# Designing a minibinder against Kushneria TusC

A lone tryptophan marks the binding site on the sulfurtransferase TusC from Kushneria. It sits on a helix that continues through two glutamates into a run of nonpolar residues, near the target's last strand.

Target sequence: MESKSILVVVRHPPHGSSWVREGLETALVGAALGQPPNLLFSGDGILALLAHQQRGALGQKGSAAMLEGLSLYDIEPLWYDRHSLEARGLDASQLIPGCQQASTADMIARHDVVMSF

Starting minibinder, 85 residues: MSLEEFRELLKEKGLEGFADEFEKFIKKRMGSSDYPDYEERISLKAIILIYALNNDVEIDDEELRRYISREFSDGKIYIDFDALR

Folding the sequences together gives this model.
Amino acid sequence: MESKSILVVVRHPPHGSSWVREGLETALVGAALGQPPNLLFSGDGILALLAHQQRGALGQKGSAAMLEGLSLYDIEPLWYDRHSLEARGLDASQLIPGCQQASTADMIARHDVVMSF
Amino acid sequence: MSLEEFRELLKEKGLEGFADEFEKFIKKRMGSSDYPDYEERISLKAIILIYALNNDVEIDDEELRRYISREFSDGKIYIDFDALR
Repeated sequence: MESKSILVVVRHPPHGSSWVREGLETALVGAALGQPPNLLFSGDGILALLAHQQRGALGQKGSAAMLEGLSLYDIEPLWYDRHSLEARGLDASQLIPGCQQASTADMIARHDVVMSF
Repeated sequence: MSLEEFRELLKEKGLEGFADEFEKFIKKRMGSSDYPDYEERISLKAIILIYALNNDVEIDDEELRRYISREFSDGKIYIDFDALR
């Protein structure tokens, strides 16, 4: 019996809402149930991966620690959409460690369940 | 799904101890005094429903079934939580 693969996509920015936190919590529950999802940041969601955002006063409280802890629960790497990064004039060197680029369309096509935040 | 229903599902699968550890982990990392109730977290209900589907466990939750779109033509389940607010 084949388990359904799970992709969590975070596309909302880290400030002004709880979307990033809710996506991370959902991914952690999946991992806890023995089904760690792949986690992809696209659109404005990639802003959660900025190293400056994670360290500064403008970053979401607690999100940096949560992101750094995900690998302990087999949620790795932290996938991000290359197009979304480039469209915002950002470079991969500005991201926290552990990020790997992906195509959002390709990731969605490869998973049975997609949960978008 | 309520926290109690979630605990019962985990108990059926031998994972009751994990539910306690996960709750502790979330409360520590999120500063839990403002943390929303599990019962109001539809995303947590959705991941639990997917777990149940993967393990042939039936969960009778009409609210969650409405969120799983029949518009996926290839057996794919897509849930956009922004669209559900």

At the start, binder F81 and D82 lie against that tryptophan, target W19. Binder helices 2 and 3 cover the surface around target V29, and binder strand 2 pairs with the target backbone from D112 to S116.

All structures and binding outcomes here are computed, not measured. Each step is compared with the parent sequence, the best design up to that point. Residues belong to the binder unless marked as the target's.

## R29V and L44Q

Introducing R29V and L44Q leaves predicted affinity about level, so the parent sequence stays. In helix 2, R29 only grazes target A65 and M66, whereas valine rests on target L28 and Y73. In helix 3, the polar Q44 gives up leucine's contact with target V29. The binder shifts, and gains and losses may cancel.

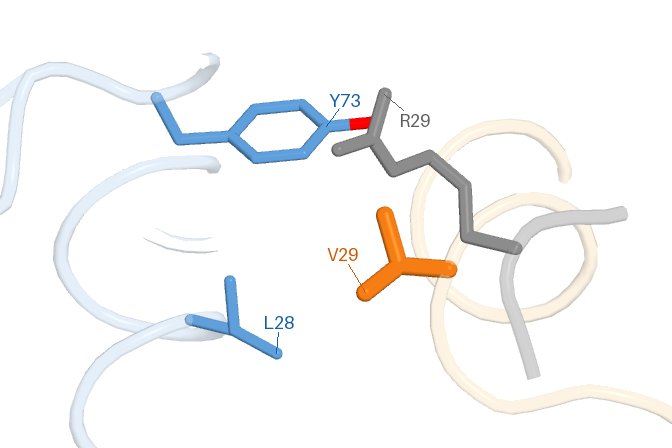
R29V near target L28 and Y73, with the old binder overlaid on the new pose, the old side chain gray, the new one orange and target residues blue. These views use one predicted model apiece and draw its polar contacts as dashes; the text goes by what most predictions agree on, which may be fewer bonds.

## M30F, L44F and I48L

With M30F, L44F and I48L, interaction with the target is predicted to be favoured, and all three are carried forward. Their own contacts do not explain why: position 30 in helix 2 still only brushes target E25, while F44 and L48 in helix 3 have no lasting partner. Elsewhere, F25 reaches target L33 and S43 gains a hydrogen bond to target E22, so the benefit may be indirect.

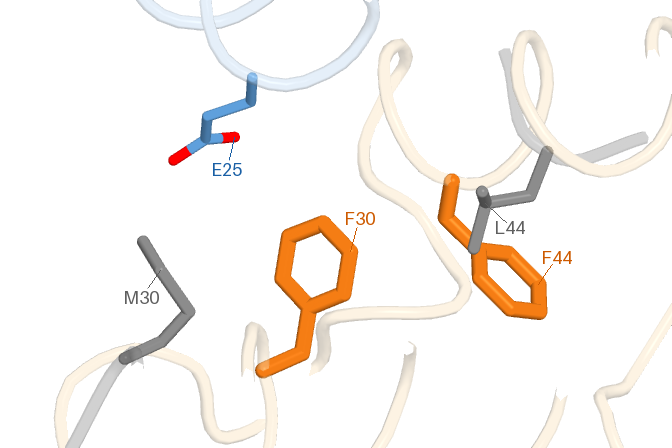
M30F and L44F with target E25, the old binder overlaid on the new pose.

## F30I and F81Q

By the model's reckoning, the F30I and F81Q variant binds far more weakly than the parent sequence, and it is dropped. It has no reliable placement on the target. In the parent, loop residue F81 nestles against target W19, M115 and F117. A polar amide probably suits that greasy patch poorly, although F30I may contribute.

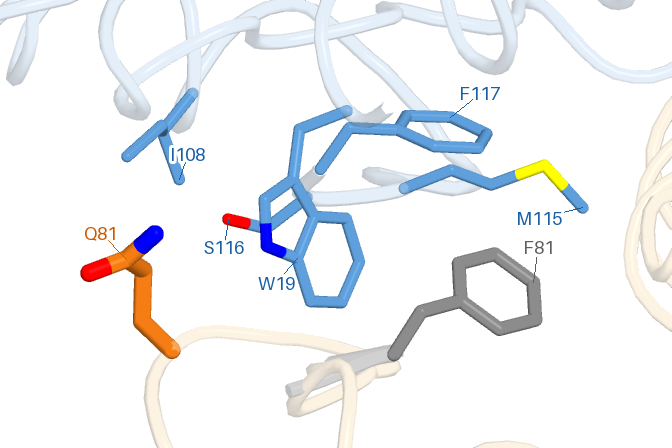
F81Q overlaid on the parent's pose, with target W19, M115 and F117.

## I47E

Introducing I47E lowers predicted affinity, and it is not kept. This helix 3 isoleucine touches target T26 and V29. Glutamate retains the latter contact but puts a negative charge near target E25. Repulsion is a likely reason that the binder shifts, losing hydrogen bonds from S43 to target E22 and from N54 to target K4.

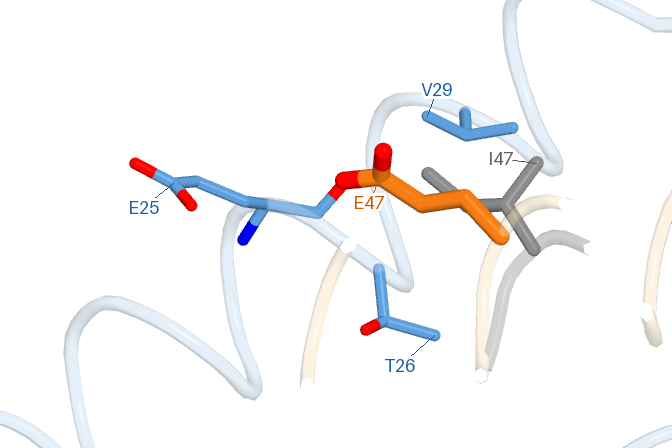
I47E beside target E25, T26 and V29.

## R41K, I42V and F81Y

With R41K, I42V and F81Y, binding is expected to be strongly disfavoured, and the parent sequence stays. No dependable complex emerges. In the parent, loop residue R41 forms a salt bridge with target E22, while I42 in helix 3 joins F81 against target W19 and F117. Trimming one side chain and adding a hydroxyl to another could disturb this cluster, but no substitution is isolated.

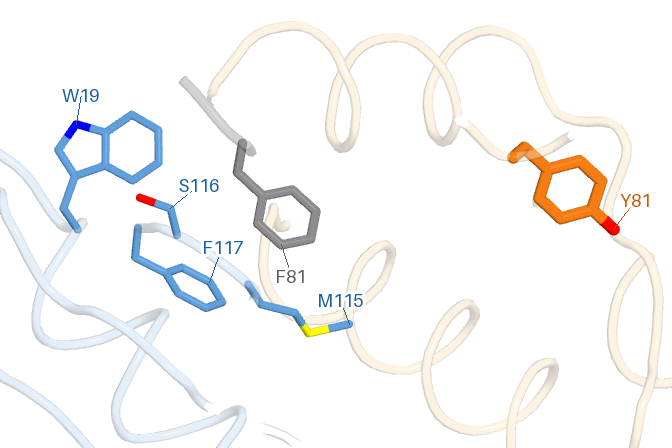
F81Y overlaid on the parent's pose, with target W19, M115, S116 and F117.

## I50L and Y78V

The model rates the I50L and Y78V variant about as good a binder as the parent sequence, which is retained. L50 in helix 3 meets target I6 and M115 as isoleucine does, and V78 in strand 2 still touches target V114. K76 gains a hydrogen bond to the backbone of target I108, perhaps offsetting losses along the binder's helices.

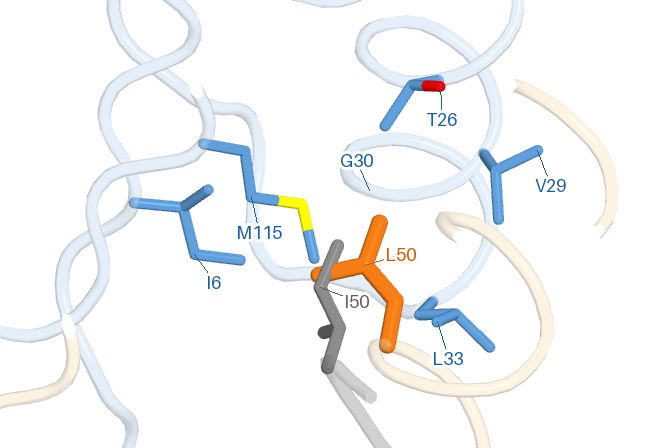
I50L among target I6, T26, V29, L33 and M115.

## E21G, L53Q and I77V

Introducing E21G, L53Q and I77V reduces computed affinity, and the set is dropped. Position 21 has no persistent target contact either way, though glycine may loosen helix 2. In helix 3, Q53 adds a hydrogen bond to the backbone of target K4 but loses leucine's packing against target V113. V77 preserves the strand pairing and touches target V113 itself.

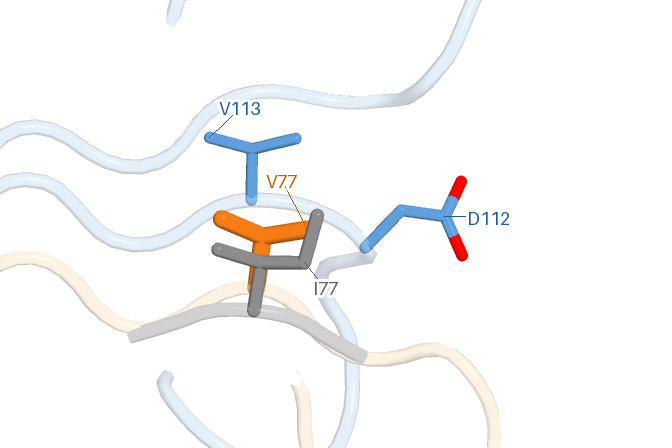
I77V beside target D112 and V113.

## I77V

With I77V alone, the predicted interaction is favoured, and valine enters the parent sequence. Backbone hydrogen bonds to target D112 and V114 persist, and F30 now settles against target E25. Valine generally suits strands, but the local contacts offer no clear explanation. The result suggests that E21G, L53Q or both account for the previous step's loss.

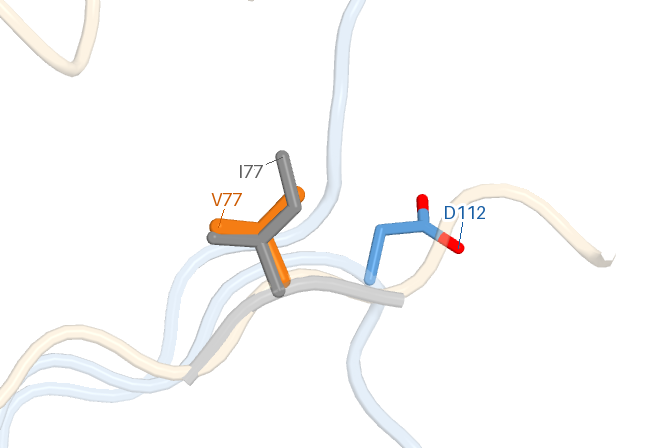
I77V beside target D112.

## Y35F and I50L

The Y35F and I50L variant is modelled as a weaker binder than the parent sequence and is set aside. Loop position 35 has no stable target contact with either ring, and L50 keeps target I6 and M115. The difference may lie in helix 2: F22 and F25 let go of target L33, which F6 and L9 take up instead.

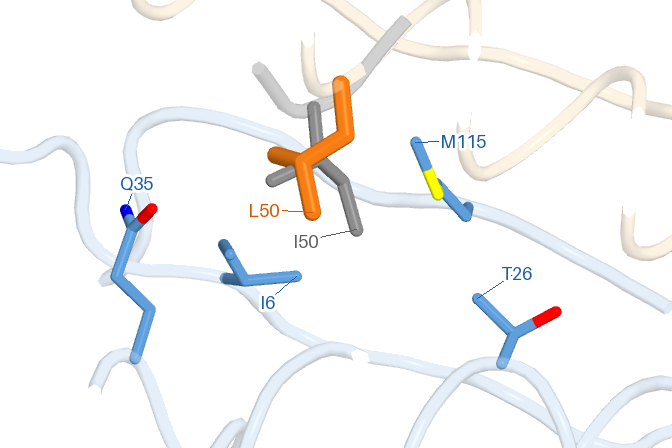
I50L with target I6, T26, Q35 and M115.

## Y35F, S43T and K45L

Introducing Y35F, S43T and K45L sharply lowers predicted affinity, so none is kept. The model cannot place this variant with confidence. Of the three parent residues, only S43 in helix 3 steadily engages the target, hydrogen bonding to target E22 through both backbone and side chain. Threonine's extra methyl might crowd that arrangement, though the other substitutions could also matter.

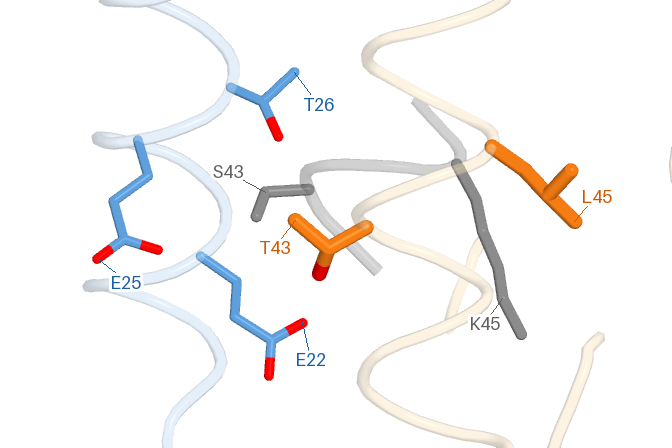
S43T and K45L with target E22, E25 and T26.

## F25I and N54I

With F25I and N54I, the computed interaction is strongly disfavoured, and the parent sequence stays. F25 in helix 2 spans target V29, A32 and L33, while isoleucine reaches only the alanine. In helix 3, N54 hydrogen bonds to target Q35 and the backbone of target K4. An isoleucine side chain can make neither bond, which plausibly loosens this end of the helix.

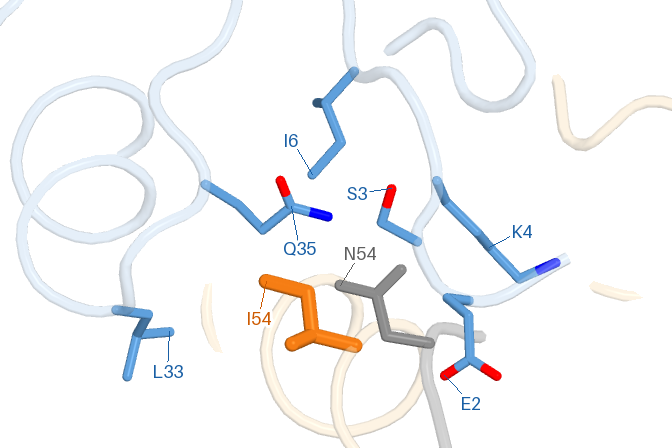
N54I among target S3, K4, I6, L33 and Q35.

## I50L, N54I and F81M

By the model's reckoning, the I50L, N54I and F81M variant binds more weakly than the parent sequence, and it is dropped. L50 keeps its partners, and M81 holds target W19 and F117 but loses target M115. I54 trades hydrogen bonds for packing against target I6, L33 and Q35, while F22 and F25 leave target L33. Both variants containing N54I lose ground, which points tentatively to a need for the amide.

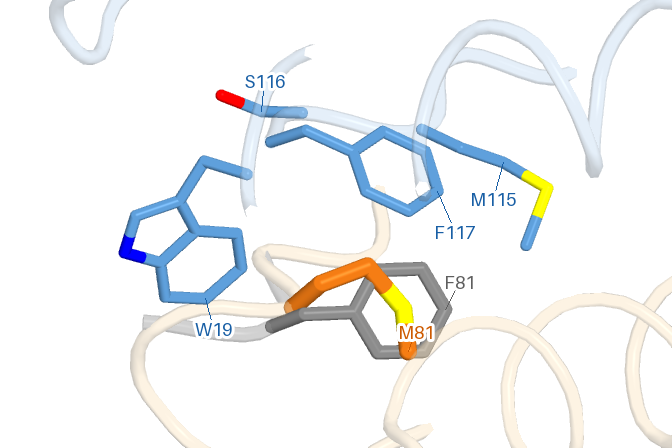
F81M with target W19, M115, S116 and F117.

## F30L and I79S

Introducing F30L and I79S greatly reduces expected affinity, and neither is kept. The bound arrangement becomes uncertain. In the parent, F30 lies across target E25 and V29, while I79 pairs with the backbone of target V114 and S116 and leans on target M115. Serine offers less nonpolar surface and favours strands less, so it may undermine that pairing.

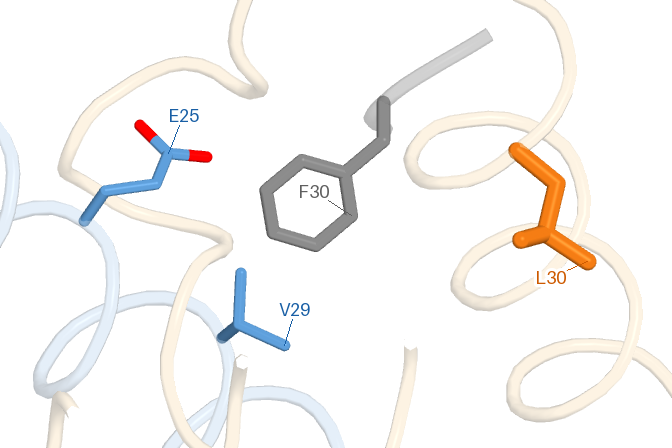
F30L overlaid on the parent's pose, with target E25 and V29.

## F22Y and D82G

With F22Y and D82G, binding is predicted to be heavily disfavoured, and the parent sequence stands. Position 22 in helix 2 moves from target L33 to target V29, which R29 and F30 no longer touch. In the closing loop, glycine removes D82's hydrogen bond to target H12 and most of its contact with target W19. Either disruption could be costly.

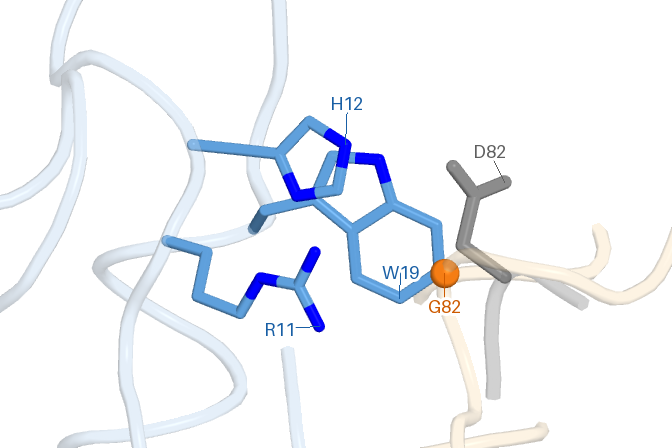
D82G near target R11, H12 and W19.

## A46T and D80Y

The model makes the A46T and D80Y variant a much weaker binder than the parent sequence, and it is discarded. Only the parent's contacts are trustworthy here. A46 in helix 3 fits against target T26 and M115, where a branched residue may lack room. D80 in strand 2 forms a salt bridge with target R11 that neutral tyrosine cannot reproduce.

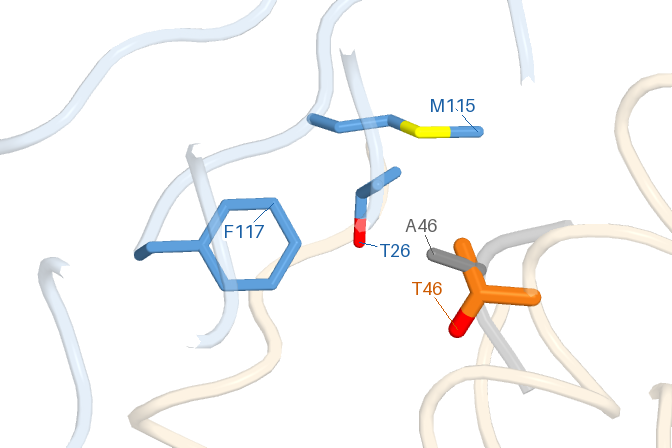
A46T overlaid on the parent's pose, with target T26, M115 and F117.

## F25I, Y51M and Y78V

Introducing F25I, Y51M and Y78V raises predicted affinity, and all three join the parent sequence. I25 retains target A32 and L33. In helix 3, M51 loses tyrosine's hydrogen bond to the backbone of target L33 but lies against both that residue and target Q35. V78 only skims target V114, while K76 gains a hydrogen bond to target I108, and Y35 one to target E25. Smaller side chains may let the binder seat better, though the credit belongs to the set.

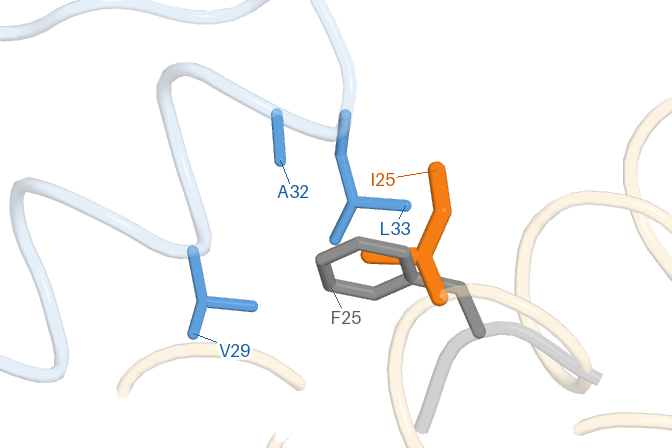
F25I beside target V29, A32 and L33.

## I25F, F30M and M51Y

With I25F, F30M and M51Y, the modelled interaction is strongly disfavoured, and the parent sequence stays. All three positions disengage, giving up packing along target V29, A32, L33 and Q35. These are the starting residues, and F25 and Y51 both make contacts in earlier parents, so their value appears to depend on the surrounding sequence.

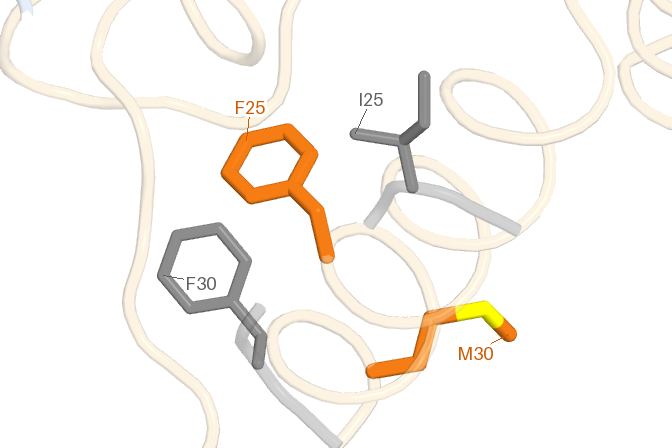
I25F and F30M, with the old binder overlaid on the new pose and no target residue near enough to draw.

## E21K and F81M

By the model's reckoning, the E21K and F81M variant is a stronger binder than the parent sequence, which it replaces. K21 comes just within reach of target A32 and L33, forming no salt bridge with the target. M81 gives up target W19 but keeps target M115, F117 and the backbone bond to target S116. I42 picks up target W19, and D80 gains a hydrogen bond to target S116. Flexible methionine may allow this repacking, although its effect is not separated from that of E21K.

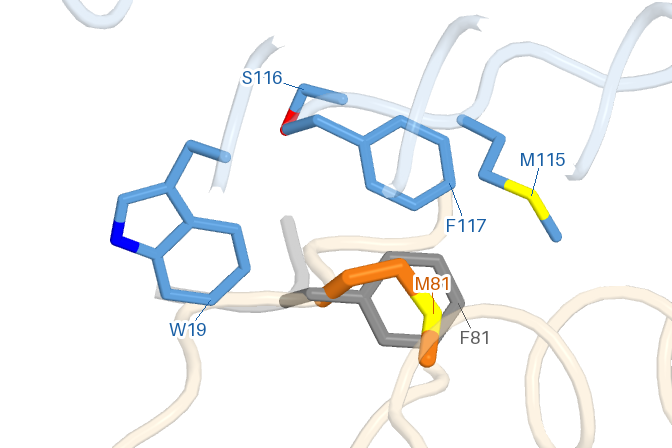
F81M among target W19, M115, S116 and F117.

## The resulting design

The best design carries E21K, F25I, M30F, L44F, I48L, Y51M, I77V, Y78V and F81M. It is predicted to bind far better than the start, with a confidently modelled interface.

Final sequence: MSLEEFRELLKEKGLEGFADKFEKIIKKRFGSSDYPDYEERISFKAILLIMALNNDVEIDDEELRRYISREFSDGKVVIDMDALR

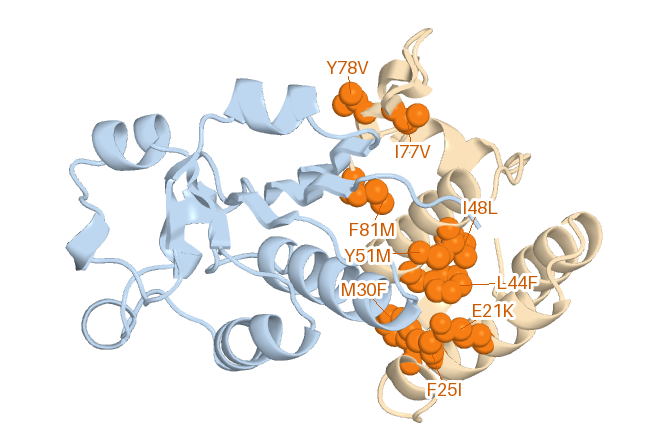
The final complex, with the target pale blue, the binder pale orange and side chains that differ from the start as orange spheres.

## What TusC wants from a binder

The predictions favour a binder strand paired with the backbone of target D112 to S116, with valine at 77 and isoleucine at 79. Just beyond it, position 81 suits a nonpolar side chain, methionine or phenylalanine, against target M115 and F117.

They also favour a nonpolar helical face: I42 at target W19, a small A46 at target T26, I47 at target V29, and I50 at target I6 and M115. F22, I25 and M51 together cover target L33. Polar partners line the rim, with R41 and S43 at target E22 and E25, N54 at the backbone of target K4, and D80 and D82 at target R11 and H12.

The clearest thing to avoid is a negative charge at 47. Combined substitutions also argue, less directly, against polar groups at 79 or 81, branching at 43 or 46, and removing the hydrogen-bonding side chains at 54, 80 and 82.